# Reading a nanobody interface, edit by edit

The starting design is a 120-residue nanobody modelled against UPF0102 protein DD412_04660 from Alphaproteobacteria. Every structure and outcome here is a computed prediction, with no affinity measurement behind it.

Target sequence: MAISNLKTKQKYEQKGRFAERWAALFLQLKGYKILKRRYQNPLGEIDLILQKGRSIIFCEVKARRSLKTGLEAFSPHQQRRITNGARHFQTRHPAFQSYDYRFDYLIVYGWRCHHLKNAWQ

Starting nanobody: QVQLVETGGGLVQAGGSLRLSCAASGNISSLDIMGWFRQAPGKQRELVAAIPSGGNTAYADSVKGRFTISRDNTKGSVYLQMNSLKPEDTAVYYCAADDAGSPVLQWPYWGRGTQVTVSS

The two are predicted to dock like this:
């Protein structure tokens, strides 16, 4: 059995989970409440749905080697997908229908985060 | 299957220091991120400091430079050293923890909290 290969595969999976959990931790330290993680909807998955005050924030997380490559990974197709998923969230959560809705982008690179608020509409 | 118990709260004058302790028991090997939340009267509970099992620390801006979180993975303990305390630090402080490998950061484990009161 190749134990070293299994541990390497587990390490890559842990890095992916670490980056997403690190992003969530960063946002909680900035005062955001996490409402949903990996919100499944007919059009795909939203990485994080957050609340701060009377705002609901739909946040996409990108883990990249650098801030530059994270900014370059930003795509209109993904934005449309997440925007449609937010409508799905609205229909299933009537208590939040009067809240302001916002779309954010969070780039994780190394141990740092770059948070783009209101990254699209 | 994890229990968390906080100690070390109390009354202290502004500018003073306190050290909070959190003892974890049960299946502590499953824990990844541990942290301290606080809740002042009439306010939302907020995360003030966190420490993953790998040891990197992170802090809310309001406490950075004044509070230090540390962890003993062998004992399952987490600590919060609070220096230069201000009246606005007055709150119930809660120890919390999250499981390794969970895809969702939900903080399923909480202590009952310990009161910290900072007088002016």
């Amino acid at each position: 059995m190749a134990i070293s290969n299994l541990k390497t595969k587990q390490k890559y999976e842990q890095k992916g989970r670490f980056a997403e959990r690190w992003a969530a931790l960063f946002l909680q330290l900035k005062g955001y409440k996490i409402l949903k993680r990996r919100y499944q909807n007919p059009l795909g998955e939203i990485d994080l749905i957050l609340q701060k005050g009377r705002s609901i924030i739909f946040c996409e997380v990108k883990a990249r080697r650098s801030l530059k490559t994270g900014l370059e990974a930003f795509s209109p197709h993904q934005q449309r997908r997440i925007t449609n998923g937010a409508r799905h969230f609205q229909t299933r959560h009537p208590a939040f229908q009067s809240y302001d809705y916002r779309f954010d982008y969070l780039i994780v690179y190394g141990w740092r985060c770059h948070h783009l608020k209101n990254a699209w509409q | 299957q994890v229990q968390l118990v906080e100690t070390g709260g109390g009354l202290v004058q502004a500018g003073g220091s306190l050290r909070l302790s959190c003892a974890a028991s049960g299946n502590i090997s499953s824990l990844d991120i541990m942290g301290w939340f606080r809740q002042a009267p009439g306010k939302q509970r907020e995360l003030v400091a966190a420490i993953p099992s790998g040891g990197n620390t992170a802090y809310a801006d309001s406490v950075k430079g004044r509070f230090t979180i540390s962890r003993d993975n062998t004992k399952g303990s987490v600590y919060l050293q609070m220096n230069s305390l201000k009246p606005e630090d007055t709150a119930v402080y809660y120890c919390a923890a999250d499981d390794a490998g969970s895809p969702v950061l939900q903080w399923p484990y909480w202590g009952r909290g310990t009161q910290v009161t900072v007088s002016s």

Numbering runs sequentially along each chain, not by an antibody scheme.

The nanobody lies against a target helix. Binder D32 and D98 form salt bridges with target R21, which also hydrogen-bonds to the backbone of binder D99 and S102. Binder I33, A50, L105 and W107 gather around target L25, and W107 hydrogen-bonds to target Q28. Binder P52 rests on target W22, and binder V104 on target R37. From the framework, L47 meets target Q28 and L29, while D61 pairs with target K30.

## Design 1

Problem: What happens with S to G at position 102 and W to F at position 107, both in the binder's CDR3?

Solution: The design ranks far lower, and the model cannot place it reliably. Binder S102 had a backbone hydrogen bond to target R21, while W107 touched target L25 and bonded to Q28. Phenylalanine lacks tryptophan's ring NH and glycine may loosen the loop, so either could be responsible.

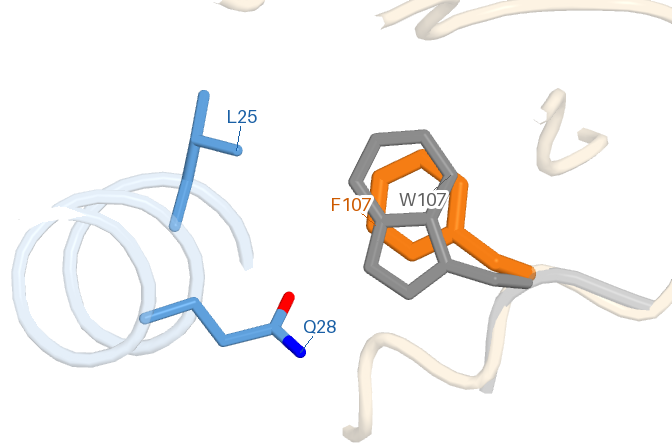
W to F at position 107, overlaid on the earlier pose near target L25 and Q28, with the old side chain gray, the new one orange and target residues blue. These views use one predicted model apiece and draw its polar contacts as dashes; the text counts only contacts that most of the models share.

## Design 2

Problem: How does S to Y at position 102 fare alone?

Solution: It is predicted to be very harmful. No trustworthy pose emerges, perhaps because a bulky ring does not fit where the binder's backbone approaches target R21.

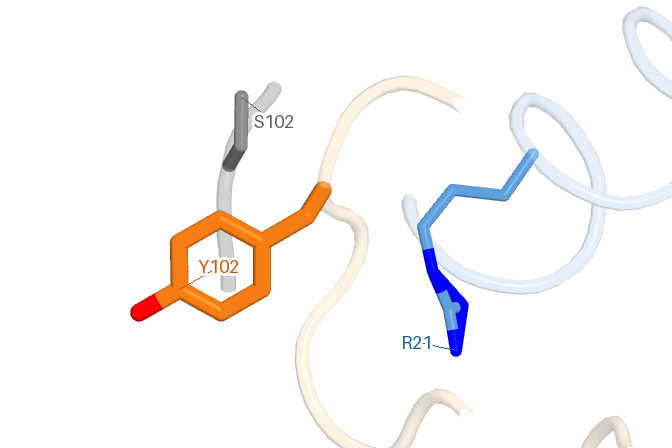
S to Y at position 102, beside target R21.

## Design 3

Problem: What about I to L at position 33, in CDR1, with W to H at position 107?

Solution: The pair underperforms badly in silico, leaving the binder's placement uncertain. Both original side chains leaned on target L25. Leucine branches differently and histidine is smaller and more polar, but their effects cannot be separated.

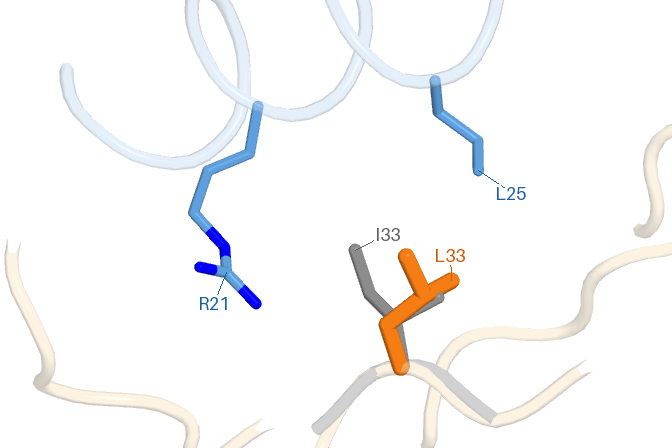
I to L at position 33, overlaid on the earlier pose near target R21 and L25.

## Design 4

Problem: What follows from P to D at position 103 and L to G at position 105, both in CDR3?

Solution: The design ranks about level, so the start remains the best design so far. Binder P103 only grazed target R37 and R38, whereas D103 forms a salt bridge with R37. Glycine gives up the leucine's packing on target A24 and L25. Elsewhere, contacts appear with target F18 and W22, while hydrogen bonds to R21 and Q28 are lost. Gains and losses may cancel.

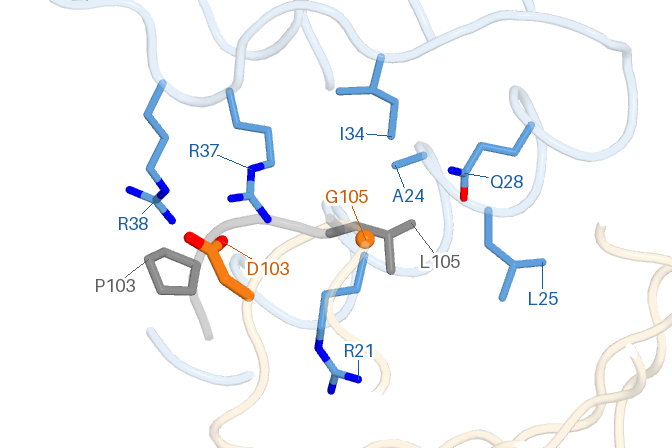
L to G at position 105 and P to D at position 103, with target A24, L25, R37 and R38.

## Design 5

Problem: What does A to L at position 50, in CDR2, do?

Solution: This design is expected to be a much weaker binder, and it finds no dependable pose. Binder A50 already touched target L25, so a larger side chain probably crowds the interface despite being hydrophobic.

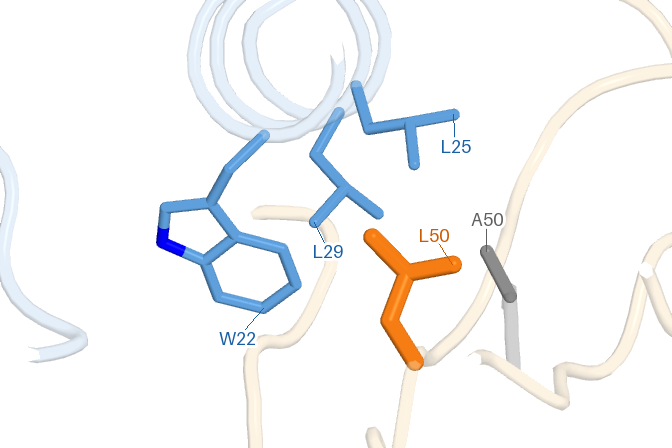
A to L at position 50, near target W22, L25 and L29.

## Design 6

Problem: How do S to E at position 102 and L to D at position 105 fare together?

Solution: The result is far inferior by the score, with no convincing complex. Acids might seem suited to this arginine-rich surface, but binder L105 lay on nonpolar target A24 and L25, where burying a charge would be costly. The glutamate could also disturb the binder's backbone bond to target R21.

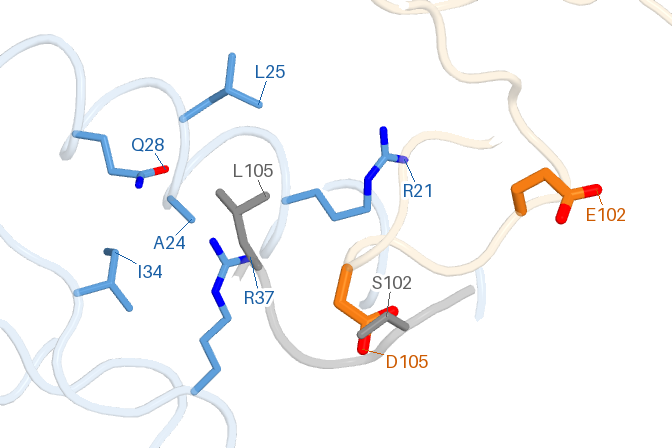
L to D at position 105 and S to E at position 102, near target R21, A24 and L25.

## Design 7

Problem: What comes of I to N at position 33, D to K at position 99 and G to L at position 101?

Solution: Together they are predicted to be very harmful, and the pose becomes unreliable. Binder I33 touched target L25, D99 bonded through its backbone to target R21, and G101 had no stable contact. Lost hydrophobic packing and a positive charge near R21 are both plausible causes.

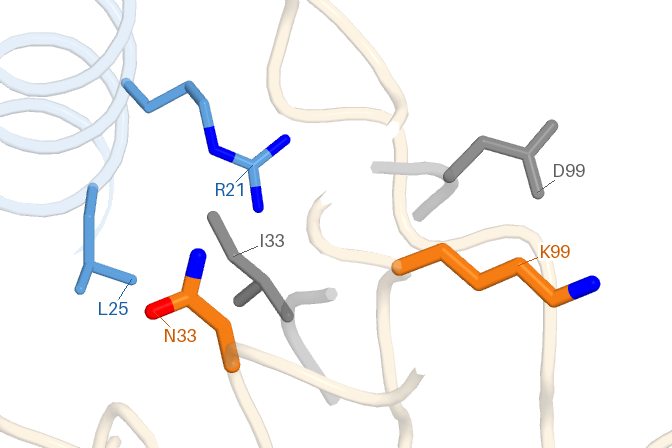
I to N at position 33 and D to K at position 99, with target R21 and L25.

## Design 8

Problem: And I to K at position 33 by itself?

Solution: It ranks far lower, without a credible pose. Lysine replaces a hydrophobic contact on target L25 and brings positive charge near target R21, a likely mismatch with both.

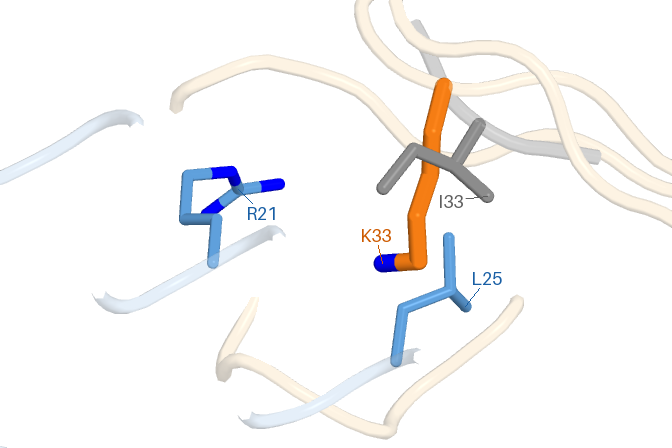
I to K at position 33, beside target R21 and L25.

## Design 9

Problem: What happens with V to W at position 104, in CDR3?

Solution: It outperforms the start by a wide margin in silico and becomes the best design so far. Valine packed only against target R37. Tryptophan reaches target E20, R37, R38, D47, L48 and V61, and its backbone hydrogen-bonds to R37. The broad ring probably fills space between the helix and neighbouring strands. Binder S102 also gains a hydrogen bond to target R21, although binder A50 and W107 lose their packing on target L25, and binder P52 leaves target W22.

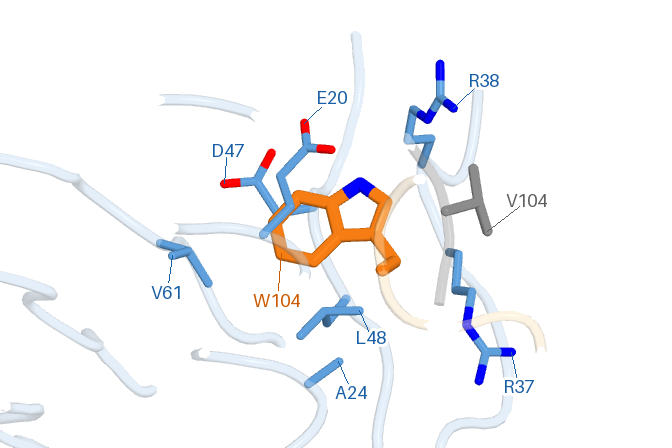
V to W at position 104, with the old binder overlaid on the new pose, among target E20, R37, R38, D47, L48 and V61.

## Design 10

Problem: With W104 carried forward, what does P to E at position 103 do?

Solution: It is predicted to be harmless but no real gain, and is not kept. Proline brushed target E20 and R38, while glutamate forms salt bridges with target R17 and R38. Exposed charges are already well solvated, which may be why pairing them adds so little.

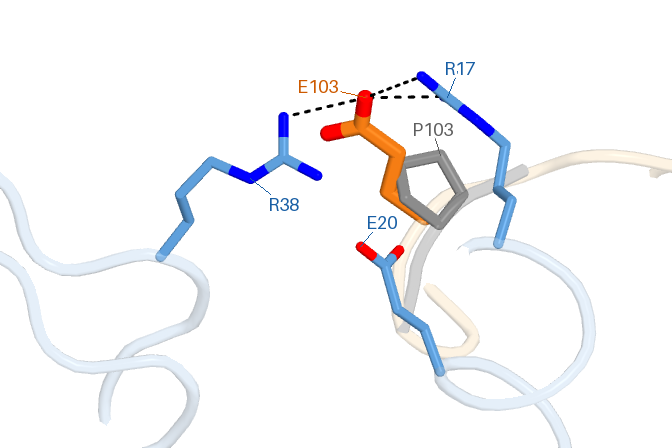
P to E at position 103, near target R17, E20 and R38.

## Design 11

Problem: What about A to L at position 58, in CDR2, with S to D at position 102 and L to E at position 105?

Solution: The design underperforms severely in silico and has no settled pose. Binder A58 skimmed target L25 and L29, S102 bonded to target R21, and L105 covered target R21, A24 and L25. As in design 6, acids occupy both CDR3 positions, though added bulk at 58 could also matter.

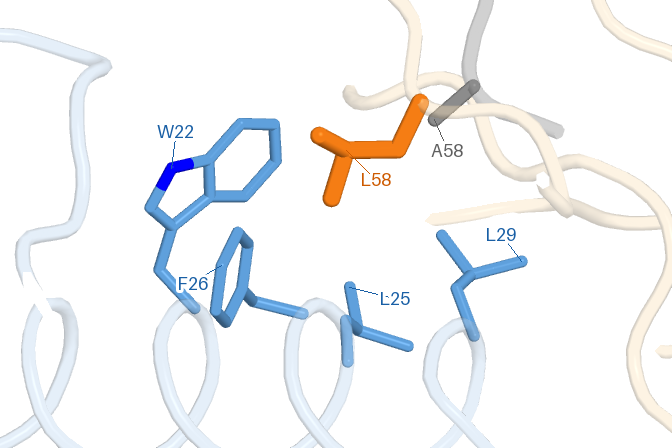
A to L at position 58, near target W22, L25, F26 and L29.

## Design 12

Problem: How do Y to V at position 59, in CDR2, and L to N at position 105 fare?

Solution: A much weaker binder is expected. Binder position 59 grazes target L29 either way. Binder N105 keeps the contacts with target R21 and A24 and the backbone bond to R37, but loses L25. Binder A50 regains target L25, while S102 loses a hydrogen bond to target R21. A polar amide may suit this patch poorly, but removing the tyrosine could contribute.

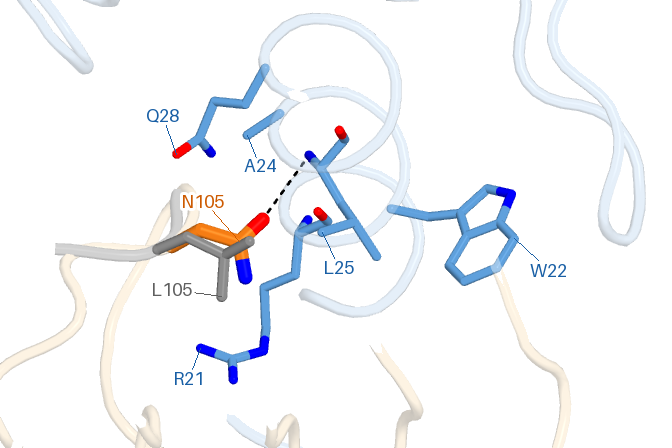
L to N at position 105, with target R21, A24 and L25.

## Design 13

Problem: What if D to N at position 32, in CDR1, accompanies L to N at position 105?

Solution: By the score this is far inferior, and the binder's placement is unresolved. Neutral asparagine cannot keep binder D32's salt bridge with target R21. Since N105 also appears in design 12, the drop cannot be assigned to that bridge alone.

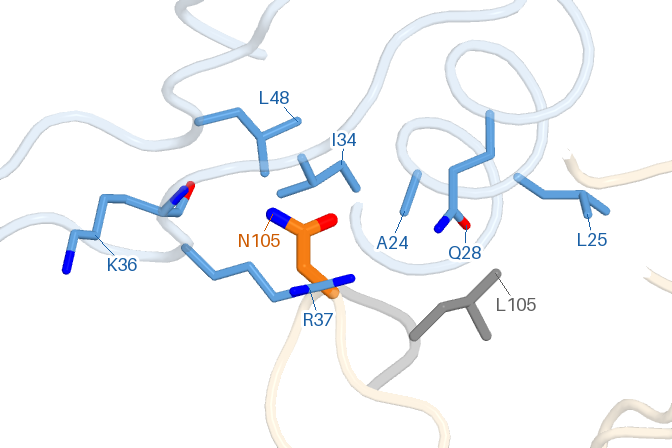
L to N at position 105, overlaid on the earlier pose near target A24, L25 and R37.

## Design 14

Problem: What follows from P to V at position 52 and N to K at position 56, both in CDR2, plus P to E at position 103?

Solution: The design ranks higher, and all three edits are carried forward. Binder P52 had no lasting contact and N56 only brushed target W111. Now V52 and K56 both pack against target W22 and W111, whose rings suit valine and lysine's long carbon chain. Binder E103 pairs with target R38, I33 shifts from target L25 to R21, and A50 returns to target L25. Because E103 alone changed little, the CDR2 edits probably matter, individually or in combination with it.

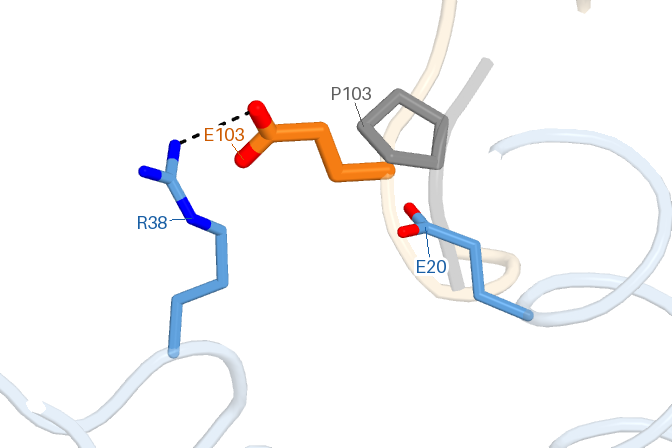
P to E at position 103, beside target E20 and R38.

## Design 15

Problem: What do G to R at position 55, in CDR2, and D to E at position 99 do?

Solution: They are predicted to be helpful, and both are kept. Binder position 55 has no persistent target contact before or after. Binder E99 retains the backbone hydrogen bond to target R21, while S102 loses its own. The contacts do not explain the gain.

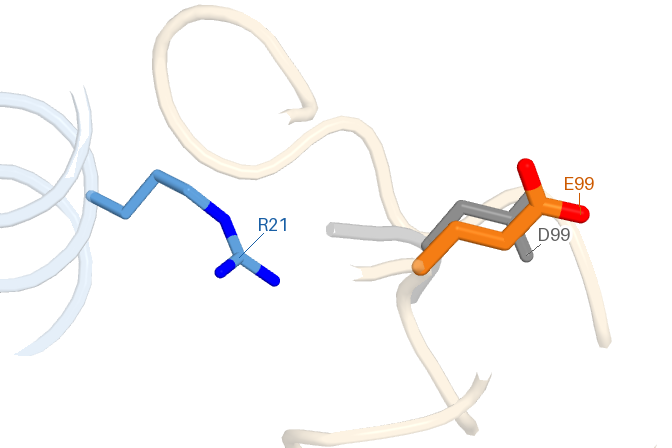
D to E at position 99, beside target R21.

## What this target wants

Design 15 is the best overall, ranking far higher than the start with a confidently modelled interface. Its new residues are V52, R55, K56, E99, E103 and W104.

Final nanobody: QVQLVETGGGLVQAGGSLRLSCAASGNISSLDIMGWFRQAPGKQRELVAAIVSGRKTAYADSVKGRFTISRDNTKGSVYLQMNSLKPEDTAVYYCAADEAGSEWLQWPYWGRGTQVTVSS

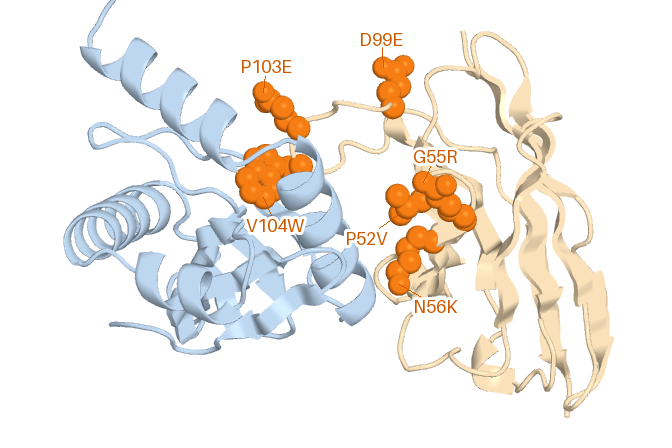
The final complex, with the target pale blue, the binder pale orange and side chains that differ from the start as orange spheres.

The predictions most clearly favor a large aromatic side chain at binder position 104, reaching from target E20 and R37 to L48 and V61. They also favor keeping binder D32 and D98 paired with target R21, with an acid at 99, a small serine at 102 and isoleucine at 33 nearby.

Around target L25, the favored binder has a small A50 and hydrophobic L47, L105 and W107. Binder V52 and K56 cover target W22 and W111, while D61 and E103 pair with target K30 and R38, although an acid at 103 does little alone.

The predictions disfavor extra bulk at binder positions 50 and 102, and lysine at 33. Polar or acidic residues at 105 and replacements of W107 also look risky, though they appear only alongside other edits.